The target is the beta subunit of a C-deglycosylation enzyme from Sphingomonadaceae: MLPAETVIGQSGLVRVDGEIRLGVRLPWYRSLPLSTVFVEALSIDGDPVDPEAITFLYGGDRWTLAELADQTNRFWFVLDEAFLAISHPQLDVGESHVVALTISIFPPYIPGMKRANPQSEALVVHERMAA

The starting binder is a nanobody of 118 residues: EVQLVESGGGVVQPGGSLRLSCAASGFKLVYYAMYWYRQAAGIERELIATIVNPRNISYVDSVKGRFTISRDNSENTMYLQMNSLRAEDTGLYYCARTSGFNADILYWGQGTLVTVSS

Computed backbone of the complex, before any changes:
Amino acid sequence: MLPAETVIGQSGLVRVDGEIRLGVRLPWYRSLPLSTVFVEALSIDGDPVDPEAITFLYGGDRWTLAELADQTNRFWFVLDEAFLAISHPQLDVGESHVVALTISIFPPYIPGMKRANPQSEALVVHERMAA
Amino acid sequence: EVQLVESGGGVVQPGGSLRLSCAASGFKLVYYAMYWYRQAAGIERELIATIVNPRNISYVDSVKGRFTISRDNSENTMYLQMNSLRAEDTGLYYCARTSGFNADILYWGQGTLVTVSS
Repeated sequence: MLPAETVIGQSGLVRVDGEIRLGVRLPWYRSLPLSTVFVEALSIDGDPVDPEAITFLYGGDRWTLAELADQTNRFWFVLDEAFLAISHPQLDVGESHVVALTISIFPPYIPGMKRANPQSEALVVHERMAA
Repeated sequence: EVQLVESGGGVVQPGGSLRLSCAASGFKLVYYAMYWYRQAAGIERELIATIVNPRNISYVDSVKGRFTISRDNSENTMYLQMNSLRAEDTGLYYCARTSGFNADILYWGQGTLVTVSS
């Protein structure tokens, strides 16, 4: 069981059909609408990943990071892993990278609250077969 | 190259209004938390307003109800509407963006001067 404030999911860095994905988790104790989730920053080996290169994957759906703000009725459930698909940089299976990720949340029942959840890990890219 | 350019400052009487603009280039505003700061003479810069997205905006208490932050993603421009201006609002106003790693501010505009005087 990962600590409640962690944002990097159990899958870590994976390559699925040539697409690099980072497993991510909701850093909260209750499920939240996607509109209350903000990917504040992602870096690989100290280099920021362009947010335009990032797509949020959850429950068979894909959104740009900008589109998350509109998902007021799509909930991210606390035990569900989601993924950030990264179109660049490309990463090779077996390589180790330092990944730093911050996901902020704004629980709608606590007006004005923003909770930033930074996490940094050394992760190895694993090949994963598409389900 | 990341650039932020403020405009819209000027001289206004107490109770007046101004609208500041922050034109961004080298990145798209929609993907970043954006900030307004101000600096009075002899004082450190003060954070006054934050926009993460239209559903998450915050203000320092001294400007709540008088100032409104907004952005226009199609023009890649952030705004600060300032109403009911007071002498203590006088200062240099900056827009800012984080580095993308944490809340540290990496990118600043040049500032636009607001003077509130009778």

At the starting site, the binder's CDR1 loop lies against the target's helical residues Pro51, Glu52, Leu65 and Ala66. CDR2 meets target Phe38, Ala69, Thr72 and Phe106, and CDR3 reaches Pro48 in a target loop. Numbering runs sequentially along each chain and follows no antibody scheme.

All structures and binding effects here are computed, not measured, and may be mistaken. Each round makes one mutation in the template, meaning the best design so far.

Round 1. Binder Arg55, in CDR2, hydrogen-bonds to the backbone of target Ala69 and rests against Thr72. Assume R55T is introduced. Is binding predicted to drop?

Result: Yes, it is predicted to drop, and Arg55 stays. The variant cannot be placed reliably on the target. Threonine may be too short to reach the backbone that arginine engages.

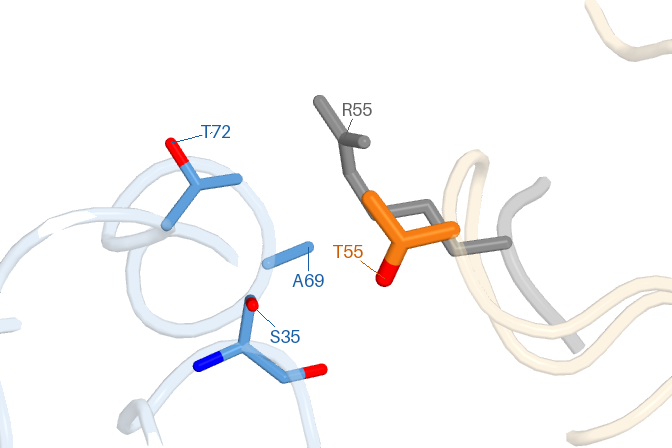
R55T is shown near target Ser35, Ala69 and Thr72, with the old side chain gray, the new one orange and target residues blue. Here and below, any dashes link polar atoms that lie close in one sampled model; a bond that most other predictions lack is treated as absent in the text.

Round 2. Binder Tyr31, in CDR1, lies against target Pro51, Glu52, Leu65 and Ala66. Is Y31H bad news for predicted binding?

Result: Yes, predicted binding suffers badly, and the template is unchanged. No dependable bound arrangement emerges. Histidine is aromatic but smaller and more polar, so it probably covers this largely nonpolar helical patch less well.

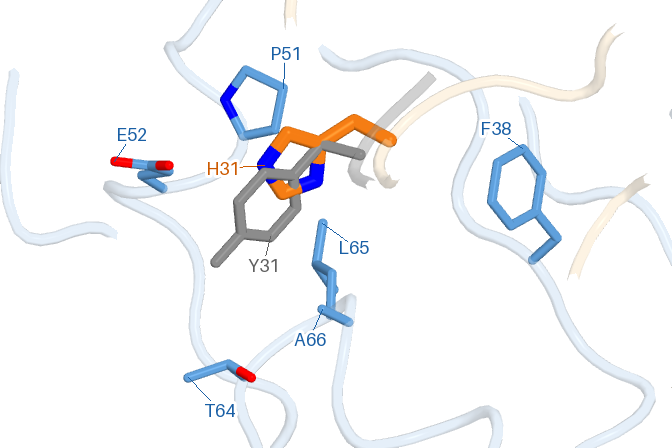
Y31H is shown with target Phe38, Pro51, Glu52, Leu65 and Ala66.

Round 3. Binder Gly100, in CDR3, only grazes target Glu40, Ala41 and Leu42. If G100F is made, does predicted binding suffer?

Result: No, predicted binding improves, and G100F enters the template. Phe100 nestles against target Val39, Glu40, Ala41, Leu42, Val49, Pro51 and Ile54, and its backbone hydrogen-bonds to that of Leu42. Binder Ala103 also gains contact with target Glu40. The ring seems to fill a hydrophobic hollow beside the strand that glycine leaves empty.

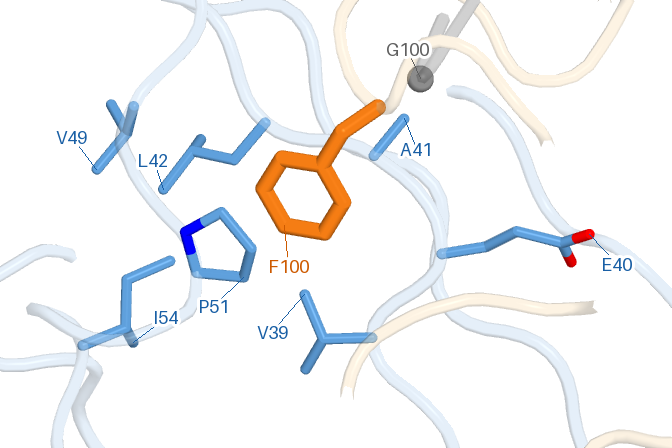
G100F is shown among target Val39, Glu40, Ala41, Leu42, Val49, Pro51 and Ile54.

Round 4. Binder Lys28, in CDR1, leans on target Glu52. Consider K28Q. Does it raise, lower or preserve predicted binding?

Result: It roughly preserves predicted binding, and the template keeps Lys28. The neutral glutamine only brushes Glu52. Although lysine forms a salt bridge there in the starting design, its charge and contact appear to add little to this template.

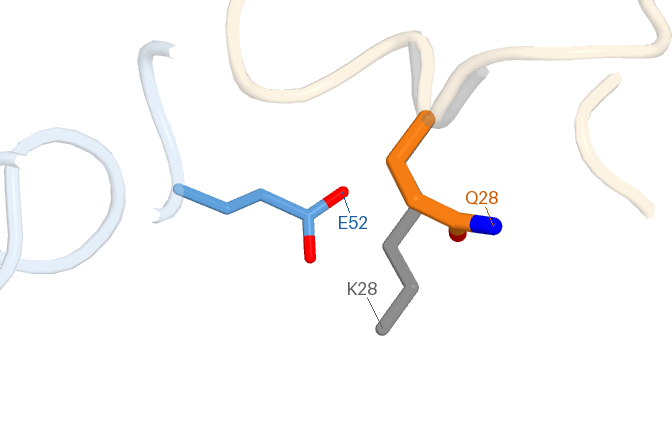
K28Q is shown beside target Glu52.

Round 5. Binder Ala33, in CDR1, makes only glancing contact with target Phe38 and Glu40. Assume A33D is introduced. Is binding predicted to drop?

Result: Yes, it is predicted to drop sharply, so Ala33 remains. The variant has no trustworthy placement. A plausible cause is that aspartate brings a negative charge close to Glu40, in a spot where it may also lose access to water.

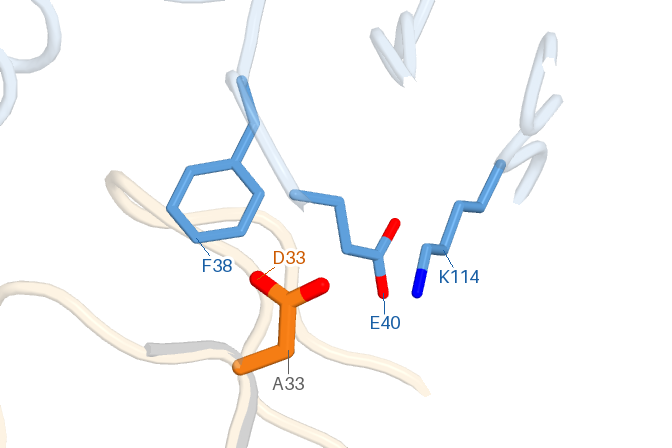
A33D is overlaid on the template's pose near target Phe38, Glu40 and Lys114.

Round 6. Binder Tyr32, in CDR1, sits against target Pro51. Plainly put, is Y32V bad news for predicted binding?

Result: Yes, predicted binding falls a long way, and Tyr32 is kept. How the variant would sit is uncertain. Aromatic rings pair well with proline rings, and a short, branched valine probably cannot supply that flat surface.

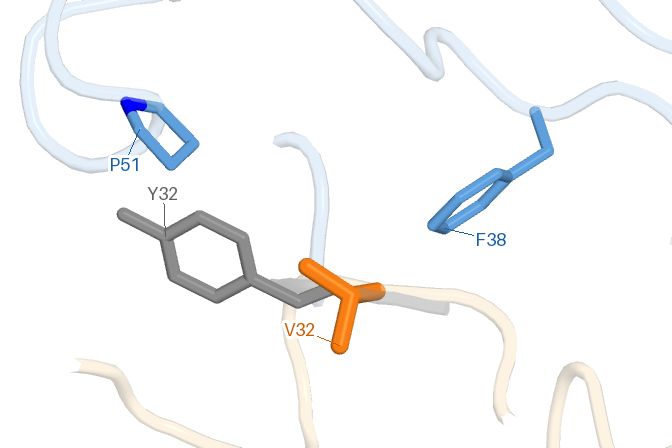
Y32V is shown with target Phe38 and Pro51.

Round 7. Binder Phe100 contacts the target strand from Val39 to Leu42, along with Val49, Pro51 and Ile54. If F100A is made, does predicted binding suffer?

Result: Yes, binding is predicted to suffer greatly, and Phe100 stays. No convincing complex forms in the model. Alanine could in principle make the same backbone hydrogen bond to Leu42, so the loss points to the missing ring.

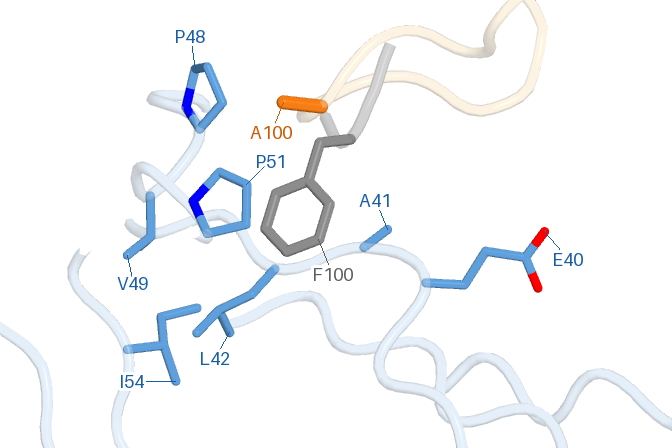
F100A is overlaid on the template's pose near target Leu42, Val49, Pro51 and Ile54.

Round 8. Binder Phe100 has nonpolar partners that include target Leu42, Val49 and Ile54. Consider F100S. Does it raise, lower or preserve predicted binding?

Result: It lowers predicted binding steeply, and the template stands. The variant's position is unresolved, and a small polar serine presumably suits the hollow poorly. The starting design does dock with glycine here, so backbone flexibility may also matter when the ring is absent.

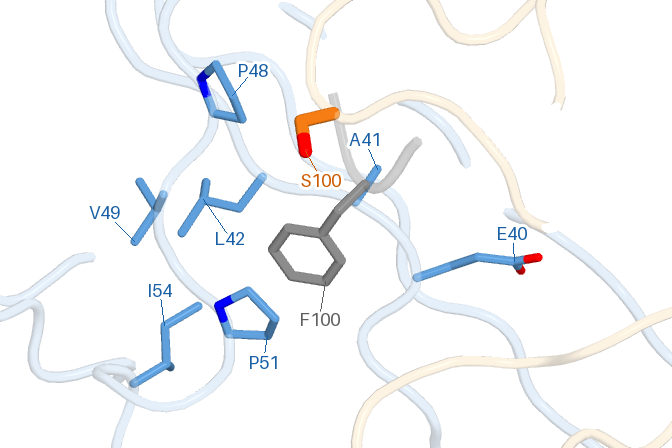
F100S is overlaid on the template's pose near target Glu40, Leu42, Val49 and Ile54.

Round 9. Binder Tyr31 covers target Pro51, Leu65 and Ala66 as well as the acidic Glu52. Assume Y31R is introduced. Is binding predicted to drop?

Result: Yes, a large drop is predicted, and Tyr31 is retained. The variant finds no reliable fit. Arginine might pair with Glu52, but that possibility apparently does not make up for removing a broad ring from the nonpolar residues nearby.

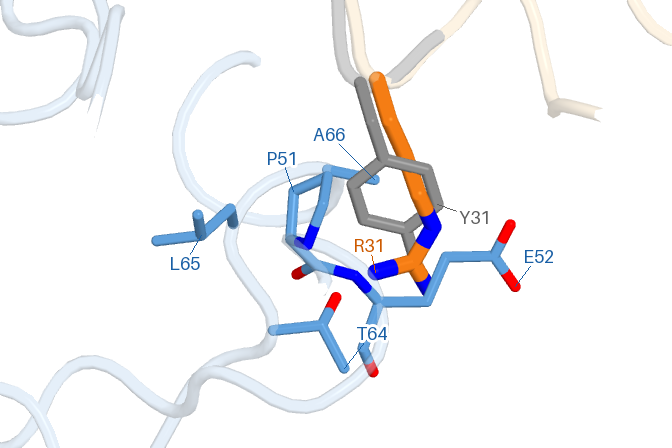
Y31R is overlaid on the template's pose near target Pro51, Glu52, Leu65 and Ala66.

Round 10. Binder Tyr35, in CDR1, hydrogen-bonds to target Glu40. Does Y35V spell trouble for predicted binding?

Result: Yes, predicted binding weakens, and Tyr35 stays. Val35 makes no lasting contact, and the binder shifts. Binder Ser99 now hydrogen-bonds to Glu40, while Phe100 gains target Lys114 but loses Val39, Ala41 and its backbone bond to Leu42. This suggests that Tyr35 helps keep CDR3 seated along the strand.

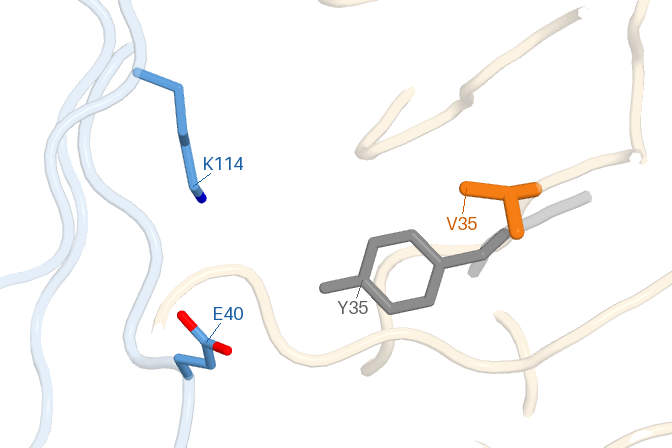
Y35V is shown with target Glu40 and Lys114.

Round 11. Binder Asn56, in CDR2, touches Phe106 in a target loop. If N56Y is made, does predicted binding suffer?

Result: No, predicted binding improves greatly, and N56Y joins G100F in the template. Tyr56 keeps Phe106 and extends to target Met113 and Lys114. Its binder neighbors gain too: Val52 meets target Lys114, Asn53 meets Phe106, and Arg55 meets Ser35. The larger ring probably spans this loop surface and helps CDR2 settle against it.

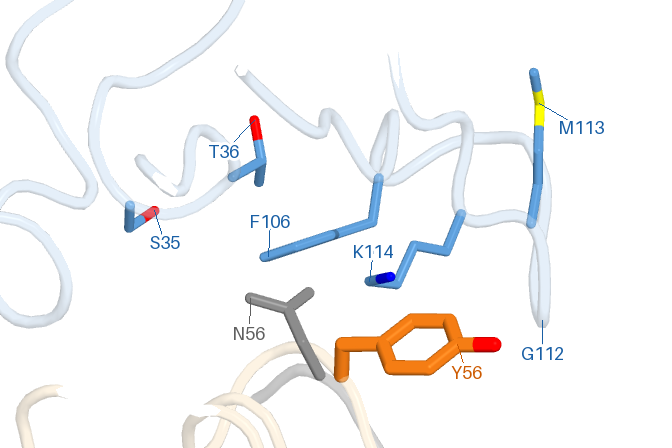
N56Y is shown with target Ser35, Phe106, Gly112, Met113 and Lys114.

Round 12. With Tyr56 in place, binder Phe100 still sits among target Val39 to Leu42, Val49, Pro51 and Ile54. Consider F100S in this setting. Does it raise, lower or preserve predicted binding?

Result: It lowers predicted binding severely, and Phe100 is kept. Again the variant lacks a credible placement. The added CDR2 contacts apparently cannot compensate for emptying the hollow.

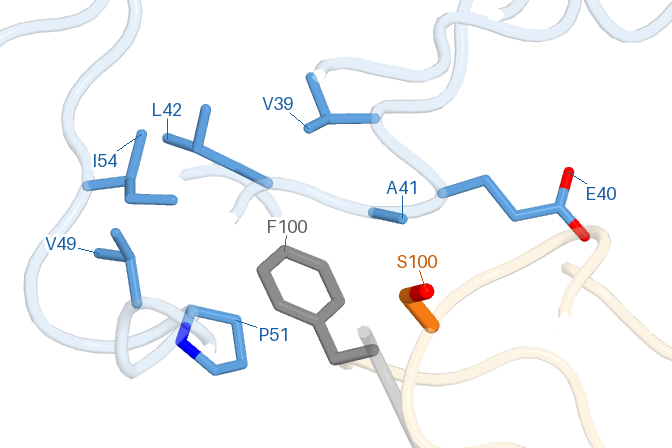
F100S is overlaid on the template's pose near target Val39, Leu42, Val49 and Pro51.

Round 13. Binder Tyr32 continues to rest on target Pro51. Assume Y32A is introduced. Is binding predicted to drop?

Result: Yes, it is predicted to drop heavily, and the template is unchanged. Alanine, like valine, leaves the bound position in doubt. Tyr32 seems to matter more than its modest contact suggests, perhaps because its ring also supports the binder's own loops.

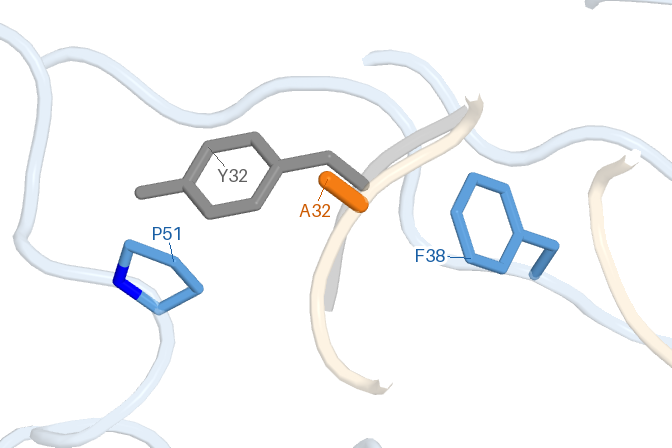
Y32A is overlaid on the template's pose near target Phe38 and Pro51.

Round 14. Binder Tyr56 lies across target Phe106, Met113 and Lys114. Frankly, is Y56R bad news for predicted binding?

Result: Yes, predicted binding declines, so Tyr56 remains. Arg56 holds only Phe106, and the contacts that binder Val52, Asn53 and Arg55 gained with N56Y disappear. Arginine thus resembles asparagine here, suggesting that length cannot replace a ring. Its positive charge may also be unwelcome near Lys114.

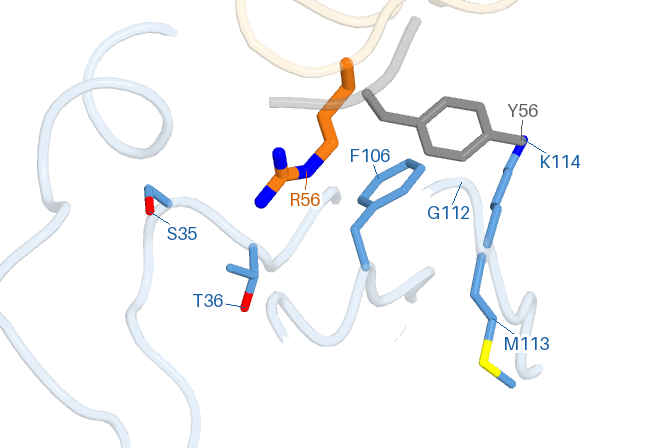
Y56R is shown with target Ser35, Phe106, Met113 and Lys114.

Round 15. Binder Tyr31 still spans target Pro51, Glu52, Leu65 and Ala66. If Y31M is made, does predicted binding suffer?

Result: Yes, predicted binding suffers greatly, and Tyr31 stays. The model offers no settled arrangement. Taken with histidine and arginine, the flexible, nonpolar methionine suggests that this patch favors tyrosine's particular size and shape, and that hydrophobicity alone is insufficient.

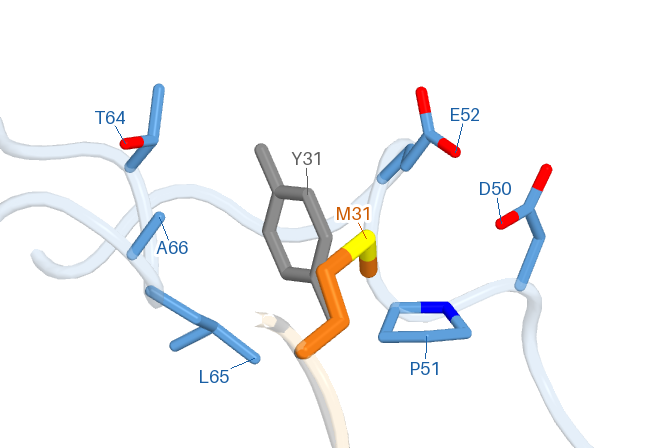
Y31M is overlaid on the template's pose near target Pro51, Glu52, Leu65 and Ala66.

Round 16. In the current template, binder Tyr35 only skims target Glu40. Consider Y35F. Does it raise, lower or preserve predicted binding?

Result: It lowers predicted binding drastically, and Tyr35 is retained. The variant cannot be positioned with confidence, although only a hydroxyl is removed. Valine also lacks that group, so the earlier hydrogen bond to Glu40 may be relevant, but the faint contact here does not explain so large a loss.

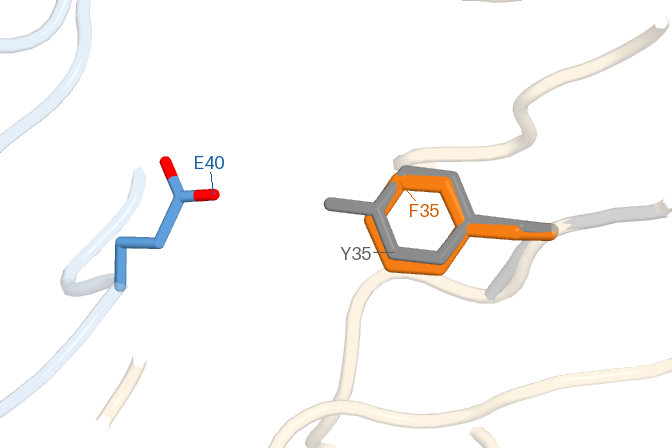
Y35F is overlaid on the template's pose beside target Glu40.

Round 17. Binder Phe101, in CDR3, contacts target Ser43, Gly46 and Pro48. Assume F101L is introduced. Is binding predicted to drop?

Result: No, it is predicted to rise, and F101L enters the template. Leu101 keeps Gly46 and Pro48 but gives up Ser43. A smaller nonpolar side chain may fit this loop more comfortably, though the contacts alone do not account for the gain.

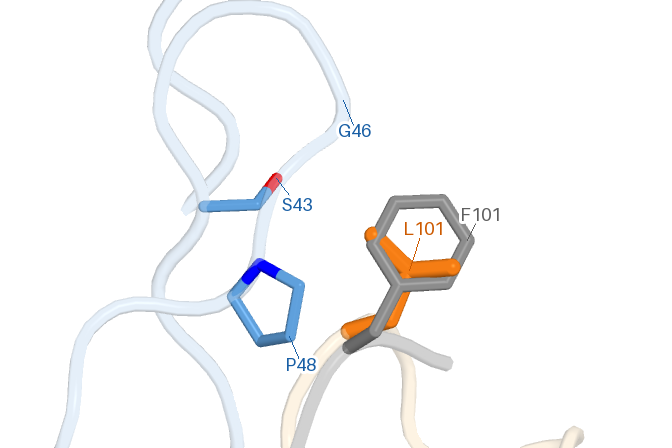
F101L is shown with target Ser43, Gly46 and Pro48.

The best design overall carries N56Y+G100F+F101L, has a confidently modelled interface and is predicted to bind far better than the start: EVQLVESGGGVVQPGGSLRLSCAASGFKLVYYAMYWYRQAAGIERELIATIVNPRYISYVDSVKGRFTISRDNSENTMYLQMNSLRAEDTGLYYCARTSFLNADILYWGQGTLVTVSS

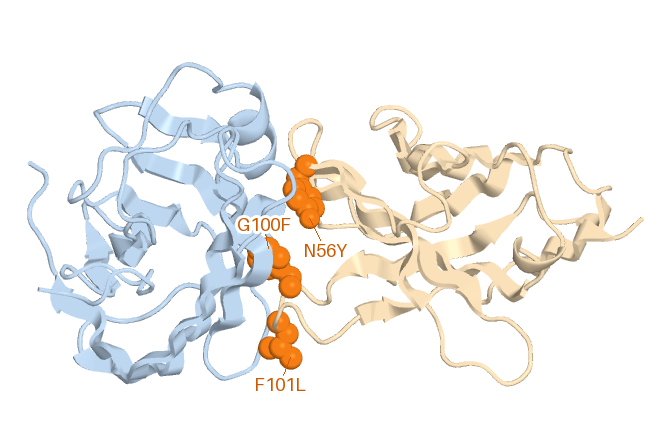
The whole final complex is shown with the target pale blue, the binder pale orange and the side chains of N56Y+G100F+F101L as orange spheres.

For this target, the predictions favor aromatic anchors in all three binder loops. In CDR3, Phe100 fills the hollow lined by target Leu42, Val49, Pro51 and Ile54, and leucine is preferred to phenylalanine at binder position 101. In CDR1, Tyr31 and Tyr32 cover the helical surface around target Pro51, and position 35 favors tyrosine with its hydroxyl intact. In CDR2, Tyr56 lies on target Phe106, Gly112 and Lys114 in the final model and hydrogen-bonds to the Gly112 backbone.

Arginine is favored over threonine at binder position 55, though that comparison predates its move to target Ser35 and Phe106. Binder position 28 tolerates glutamine, even though Lys28 forms a salt bridge with target Glu52 in the starting and final models. The predictions argue against small side chains at binder positions 32 and 100, against histidine, arginine or methionine at 31, against valine or phenylalanine at 35, and against placing like charges together, as with binder Asp33 near target Glu40 or binder Arg56 near target Lys114.